# A minibinder against Planctomycetia RNA polymerase subunit sigma-70

The binder covers a mostly helical surface of RNA polymerase subunit sigma-70 from Planctomycetia, where nonpolar side chains lie among charged ones and loops run alongside. The starting design is a helical minibinder of 88 residues. None of these binders has been made or assayed; structures and outcomes alike are computed.

Target sequence: MNRHDEFENAISAHWADIVRLGILMFADETEAEEVAQQTFFKAYTAWDSFEGRASVRTWLFRIAVNVCRRNLTTRKRFQGERLEHQIELAHPETDPREIQMQEKVRQALEQVAPPHRLILTLFCIEGMKHQEIAKIFDVPEGTVWSRLHKAKQELKKAFHTIED

Starting binder sequence: MSEEEKEKSIFEKFGIGIALDALLFAIFYDNDEEQQKKPKELRFIEDPRELRIKIYENTLENLEKGPEDEKIKKVAEEVKKILKELKK

The two are predicted to dock like this:
């Protein structure tokens, strides 16, 4: 109805998705929540300028990706120093073998370069099409295809090097 | 804050387990056209257990289509064990 209600709906609909992106990128719940806060603060200040050329979801992820990129360039420490203490792997209903497989994938993802981690998250987890990702990264769609291919190979290689 | 009420895991709050399962599917799925079809089918599955079953079934299918490789066979055996437990 009005634009303030639309923005509040966007927060409700997409907050958890943006936090998930941050967790997969930084392996730290606090930093992931800061990514979401920064994303929605920037989205709020630009909301009146948003003309709907992309979906609200794609637009928000574009902001979130840029926040992640900025945060990666300002970090002084390797991401891995806090990983083991911040991530709880157990889900009450999950089989121990499934937890081991999920942990293996998580460890492999940490070995993937951050730009490839971003594209994997958008494509494989958030279900975005190549065209949407091209808009988010501001690159030709063909570049998205080649980067995604490289990212998948990097993840697969890392996965095969992780001890069981 | 009470230790008794143990905060929800990050996995429960933000669906990290399902996300990691989706990445497992992606590393063994090379056909982009099939990749587009599979996410569409998964959208209709709201039950988390059924979704996990479908993800692992698709992963196994792709592992078995792939080249013969001892590491791939090892992953396929683990996926079969996971599927067996999920289908109980």
């Amino acid at each position: 109805m009005n634009r303030h209600d639309e923005f509040e709906n966007a927060i409700s609909a997409h907050w958890a998705d943006i936090v998930r992106l941050g967790i997969l990128m930084f392996a730290d719940e606090t930093e992931a929540e800061e990514v979401a806060q920064q994303t929605f603060f920037k989205a709020y200040t630009a909301w009146d300028s948003f003309e709907g050329r992309a979906s609200v979801r794609t637009w928000l992820f574009r902001i979130a990706v840029n926040v992640c990129r900025r945060n990666l360039t300002t970090r002084k420490r390797f991401q891995g120093e806090r990983l083991e203490h911040q991530i709880e792997l157990a889900h009450p209903e999950t089989d121990p073998r499934e937890i081991q497989m999920q942990e293996k994938v998580r460890q492999a993802l940490e070995q993937v370069a951050p730009p490839h981690r971003l594209i994997l998250t958008l494509f494989c987890i958030e279900g975005m099409k190549h065209q949407e990702i091209a808009k988010i990264f501001d690159v030709p769609e063909g570049t998205v295809w080649s980067r995604l291919h490289k990212a998948k190979q990097e993840l697969k290689k890392a996965f095969h090097t992780i001890e069981d | 804050m009470s230790e008794e009420e143990k905060e929800k895991s990050i996995f429960e709050k933000f669906g990290i387990g399902i996300a990691l399962d989706a990445l497992l599917f992606a590393i063994f799925y090379d056909n982009d056209e099939e990749q587009q079809k599979k996410p569409k089918e998964l959208r209709f599955i709201e039950d988390p257990r059924e979704l996990r079953i479908k993800i692992y079934e698709n992963t196994l299918e792709n592992l078995e289509k792939g080249p013969e490789d001892e590491k791939i066979k090892k992953v396929a055996e683990e996926v079969k064990k996971i599927l067996k437990e999920l289908k109980k």

Each mutant is compared with its parent, the best design so far. Target residues are labelled as such; all others belong to the binder.

## Binder helices 1, 2 and 5

The first mutant pairs E7N in helix 1 with K74Q in helix 5. The parent cannot be placed reliably on the target, so its contacts are unknown. The mutant is predicted to behave as an equivalent binder. Its placement is also uncertain, and the parent stays.

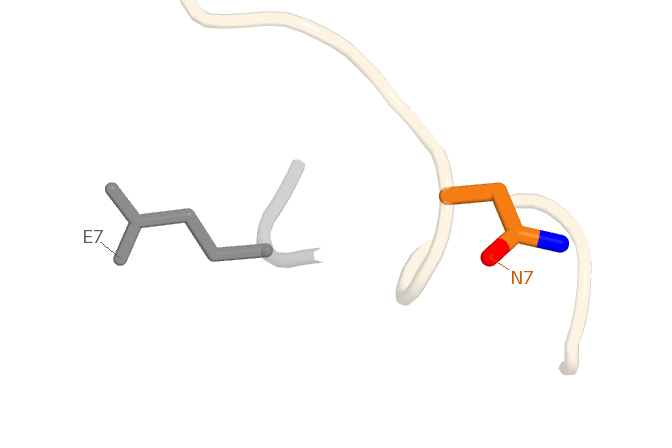
E7N, with the old binder laid onto the new pose, the old side chain gray and the new orange; target residues, blue elsewhere, are too distant to draw. Each close-up shows one of several predicted models, with close polar atoms joined by dashes; the text goes by what most predictions agree on, which may be fewer bonds.

L23I and F28G in helix 2 come with K71E and I82V in helix 5, again at sites without known contacts. Relative to the parent, they make the modelled interaction weaker. No trustworthy pose emerges to explain why, and they are dropped.

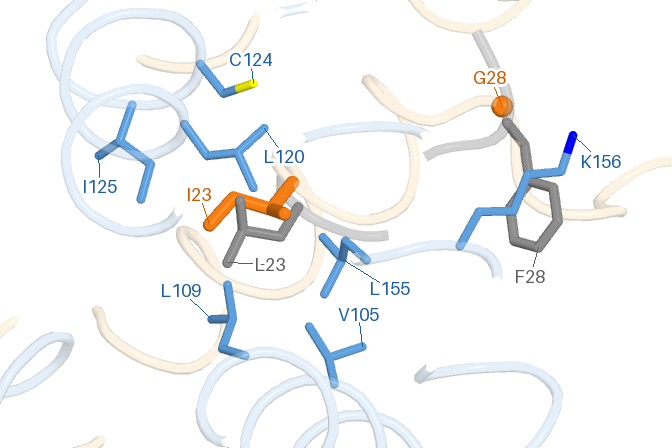
L23I and F28G, with target V105, L109, C124, I125 and L155.

I10V in helix 1 and D21N in helix 2 enter the same unplaced parent. Against the target, they make for a far better predicted binder, and both are kept. A defined pose appears: V10 rests against target I23 and E29, while N21 hydrogen-bonds to target E98 and Q102. Removing a negative charge beside target E98 plausibly relieves repulsion, although neither substitution is tested alone.

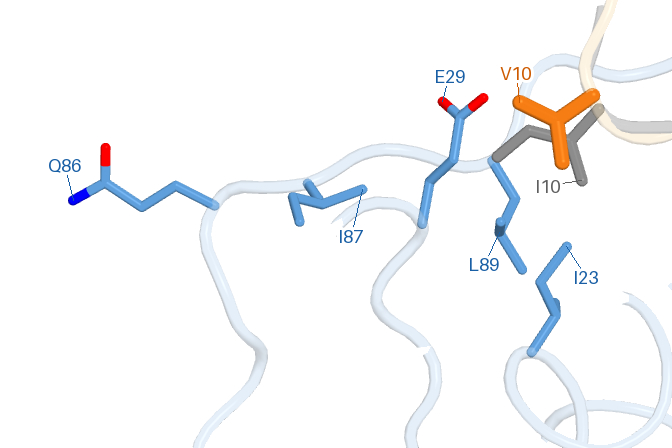
I10V, with target I23, E29, Q86, I87 and L89.

The next mutant combines A22G, F28I, R43L and K71E. In the parent, A22 grazes target C124, and R43 in helix 3 brushes target E126 and G127. F28 lies against target F159 and H160, and K71 also meets that histidine. The computed effect on binding is a large reduction, so the parent stays. The pose becomes uncertain again. Glycine may destabilize helix 2, but the cause cannot be isolated.

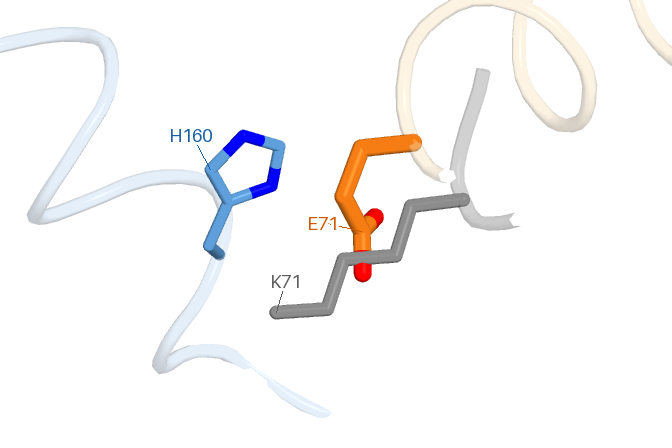
K71E, with target H160.

## Nonpolar surfaces around target V105 and C124

I27M alters a helix 2 residue that contacts target L155, K156 and F159. It improves predicted binding and is carried forward. M27 keeps those neighbours and adds target V105, while Y56 gains a hydrogen bond to target E98. The longer, unbranched side chain probably reaches across this nonpolar patch better.

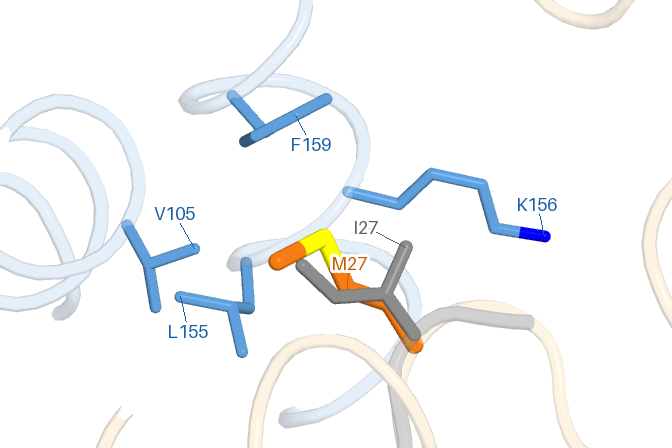
I27M, with target V105, L155, K156 and F159.

P39L replaces a helix 3 proline that has no lasting target contact. The mutant behaves as an improved binder in the model and becomes the parent. L39 meets target C124, and D32 gains packing and a hydrogen bond with target H130. Leucine may help through its own contact or by restoring the backbone NH that proline lacks, letting the helix settle.

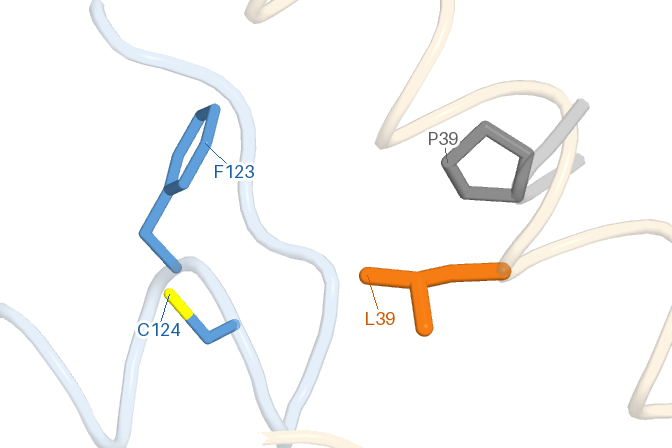
P39L, with target F123 and C124.

L24P in helix 2 comes with V79A in helix 5. L24 sits against target M101, V105 and F159, while V79 only skims target M101. Relative to the parent, the pair makes the predicted interaction far weaker and is dropped. P24 retains only target V105, and A79 has no stable partner. F28 loses target F159 and H160, and Y29 loses its backbone hydrogen bond to target K152. New polar contacts from D69 and K71 to the target's C-terminal end do not compensate. Proline likely distorts helix 2 while removing nonpolar bulk, though V79A may contribute.

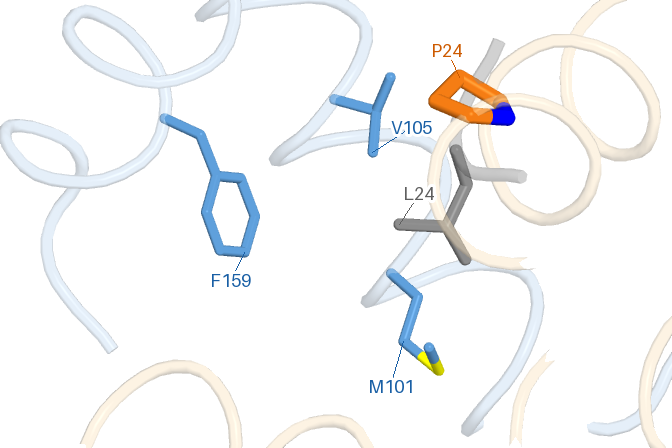
L24P, with target M101, V105 and F159.

## Around target L89, E98 and H160

F11L changes a helix 1 residue with no consistent target partner. It makes for an essentially unchanged binder in the prediction and is not kept. L11 touches target L89, and E12 gains packing and a hydrogen bond with target H91. These loop contacts appear to add little.

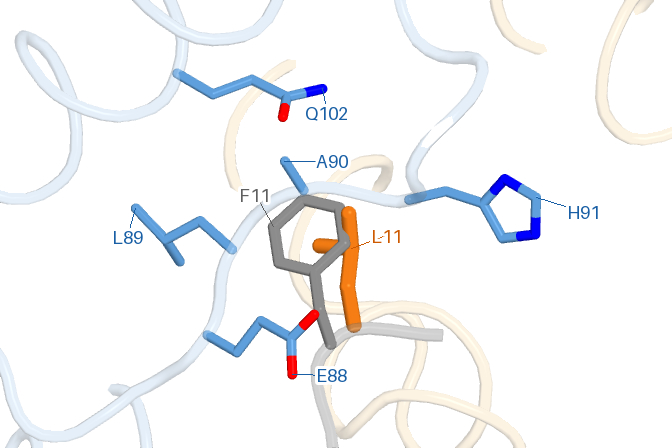
F11L, with target E88, L89, A90, H91 and Q102.

F28Y adds a hydroxyl to a ring lying against target K156, F159 and H160. The computed effect on binding is neutral, and the parent stays. Y28 still meets target K156 and H160 and hydrogen-bonds to the latter, but loses target F159. The gain and loss may cancel.

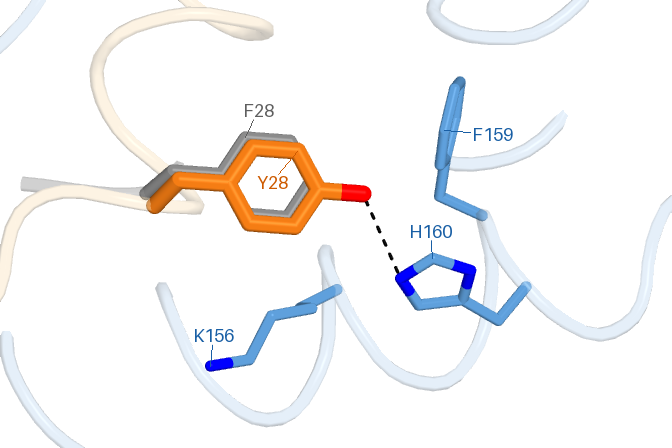
F28Y, with target K156, F159 and H160.

Y56K replaces a helix 4 tyrosine that both leans on and hydrogen-bonds to target E98. It greatly weakens predicted binding and is dropped. K56 still contacts target E98 and forms a salt bridge with it, so the contacts alone do not explain the loss. Perhaps the rigid ring provides support that a flexible, charged side chain cannot.

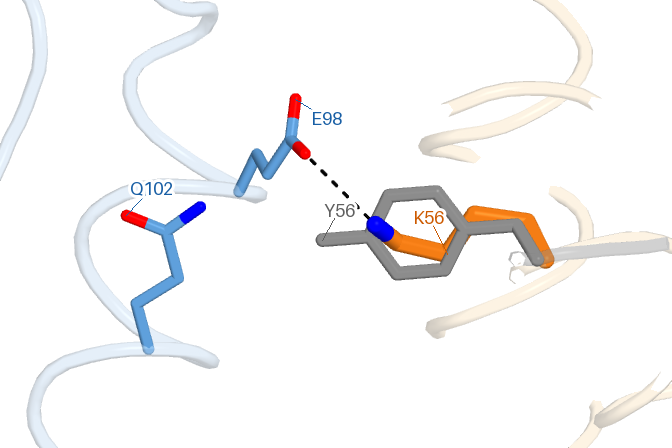
Y56K, with target E98 and Q102.

F28S removes the ring that meets target K156, F159 and H160. This mutant is predicted to behave much like the parent, which is retained. S28 holds no persistent contact, and the Y29 backbone loses its bond to target K152. Taken with F28Y, this suggests that the ring contributes little overall.

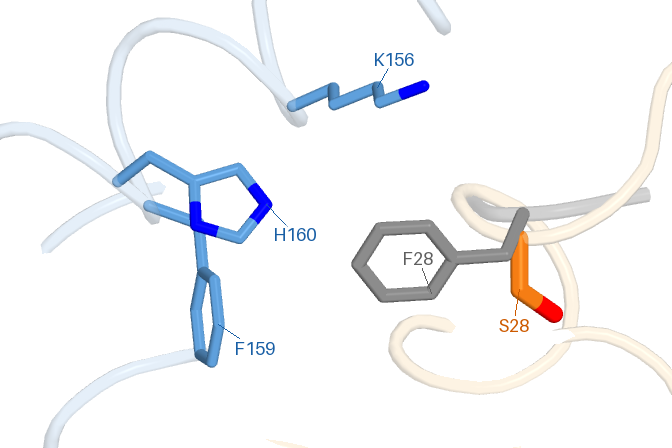
F28S, with target K156, F159 and H160.

F11Y returns to the unengaged phenylalanine in helix 1. Relative to the parent, it makes the modelled interaction neither stronger nor weaker and is not kept. Y11 reaches target L89 and A90, but as with leucine, touching this loop seems to bring little benefit.

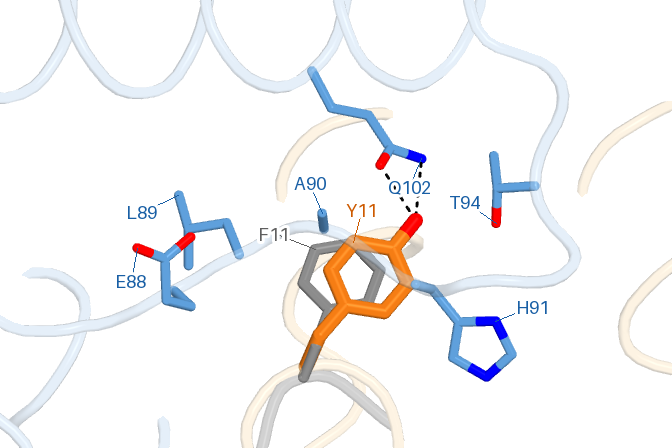
F11Y, with target E88, L89, A90, H91, T94 and Q102.

## Around target Q102

G17Q in helix 2 is paired with R43W. G17 lightly contacts target L89 and Q102, while R43 has no regular partner in this parent. The pair makes for an unchanged predicted binder, and the parent stays. Q17 lies against target Q102 and hydrogen-bonds to it, and W43 remains unengaged. N21 loses its bond to target E98 and L39 leaves target C124, possibly offsetting the gain.

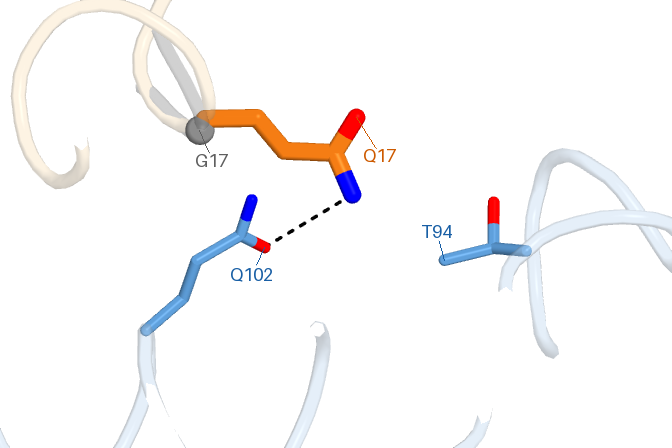
G17Q, with target T94 and Q102.

N21T comes with V75I in helix 5. N21 hydrogen-bonds to target E98 and Q102 and rests on the latter, while V75 contacts target F159. The predicted effect on binding is neutral, and neither is kept. T21 retains only the bond to target Q102, and I75 still meets target F159. The bond to target E98 thus looks dispensable, consistent with position 21 mainly needing an uncharged polar group.

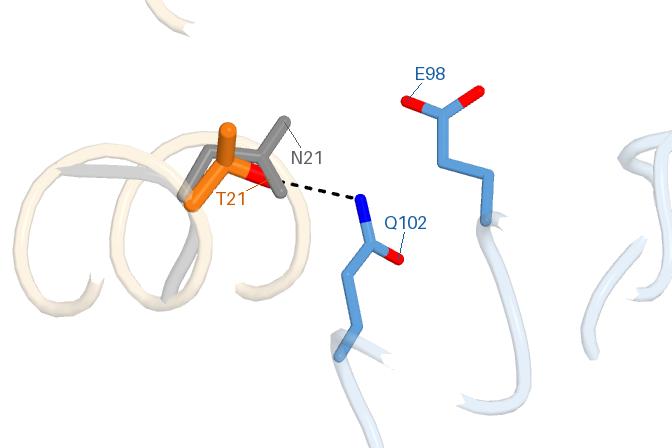
N21T, with target E98 and Q102.

## Binder helix 1 and the target loop at G127

F14I and I16P accompany Q35H and Q36L in helix 3. F14 in helix 1 grazes target R20, and I16 in helix 2 contacts target R20 and I23. Q35 meets target F123 and hydrogen-bonds to target K152. Q36 lies against target F123 and G127 and bonds to the backbone of target G127 and M128. The combination weakens predicted binding and is dropped.

I14 gains packing and a backbone bond with target R20, P16 trades target R20 for L89, and H35 adds target C124. L36 gives up the backbone bonds but reaches target K129. Elsewhere, F11 gains target I125, and F28 loses target F159 and H160. The helical proline is one possible cause, but no substitution is isolated.

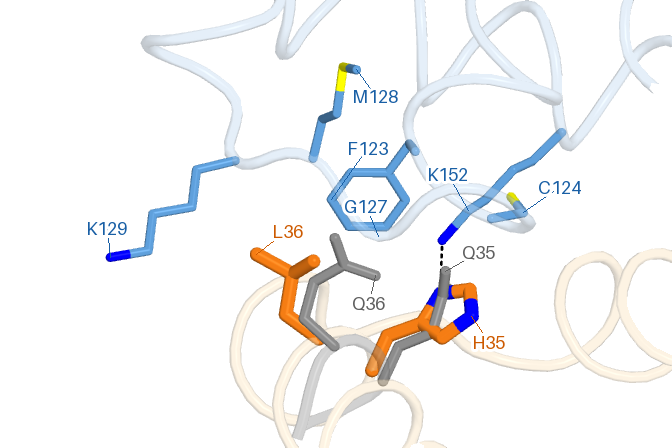
Q36L and Q35H, with target F123, C124, G127, M128, K129 and K152.

Another mutant combines E7R, F28Y, Y29N and Q36L. E7 has no settled contact, and loop residue Y29 bonds through its backbone to target K152. F28 meets target K156, F159 and H160, while Q36 engages target F123, G127 and M128. The mutant is predicted to behave as an improved binder, and all four substitutions are kept.

R7 forms a salt bridge with target E84, Y28 hydrogen-bonds to target H160, N29 preserves the backbone bond, and L36 lies against target F123, G127 and K129. The charge reversal is a plausible contributor. However, F28Y was neutral alone and Q36L also appeared in a poorer mutant, so the credit stays with the combination.

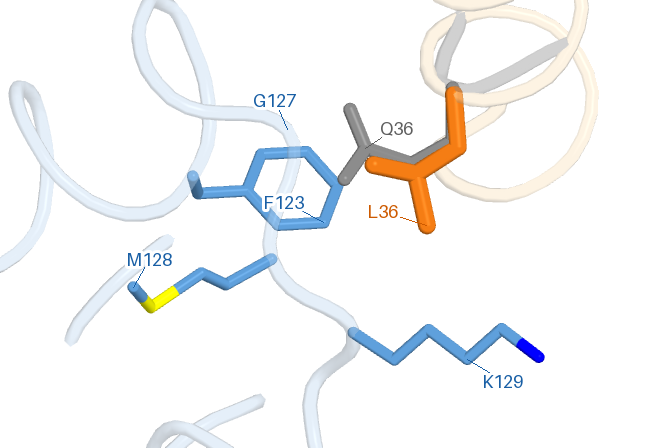
Q36L, with target F123, G127, M128 and K129.

## The whole interface

This mutant is the best design overall, with a confidently modelled interface and far better predicted binding than the start. It carries E7R, I10V, D21N, I27M, F28Y, Y29N, Q36L and P39L.

Final binder sequence: MSEEEKRKSVFEKFGIGIALNALLFAMYNDNDEEQLKKLKELRFIEDPRELRIKIYENTLENLEKGPEDEKIKKVAEEVKKILKELKK

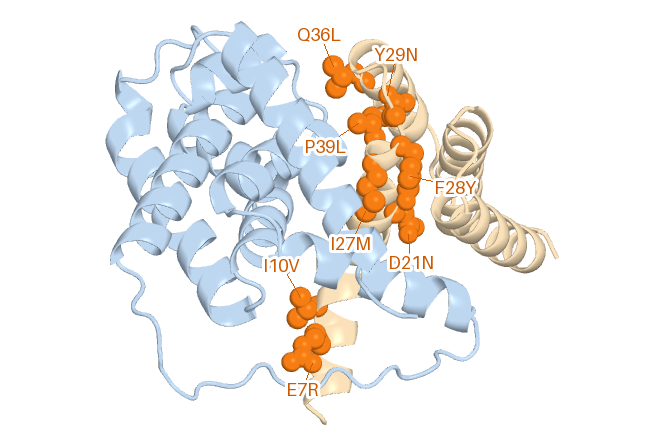
The final complex, with the target pale blue, the binder pale orange and side chains that differ from the start as orange spheres.

The predictions favor an intact helix 2 with a nonpolar face, where L20, L23, L24 and a long, flexible M27 cover the patch around target V105, L155 and F159. Beside target E98 and Q102, they favor an uncharged polar residue at position 21, either asparagine or threonine, and tyrosine over lysine at 56. In helix 3, they favor leucine over proline at 39, with D32 and Q35 supplying polar contacts around target H130 and K152. V10, R7 and L36 are supported only as parts of combinations, while positions 11 and 28 tolerate varied side chains.

The same predictions argue against adding proline or glycine to helix 2, although each was tried only alongside other substitutions. They also caution against an acidic residue at position 21, and against trading the ring of Y56 for a salt bridge.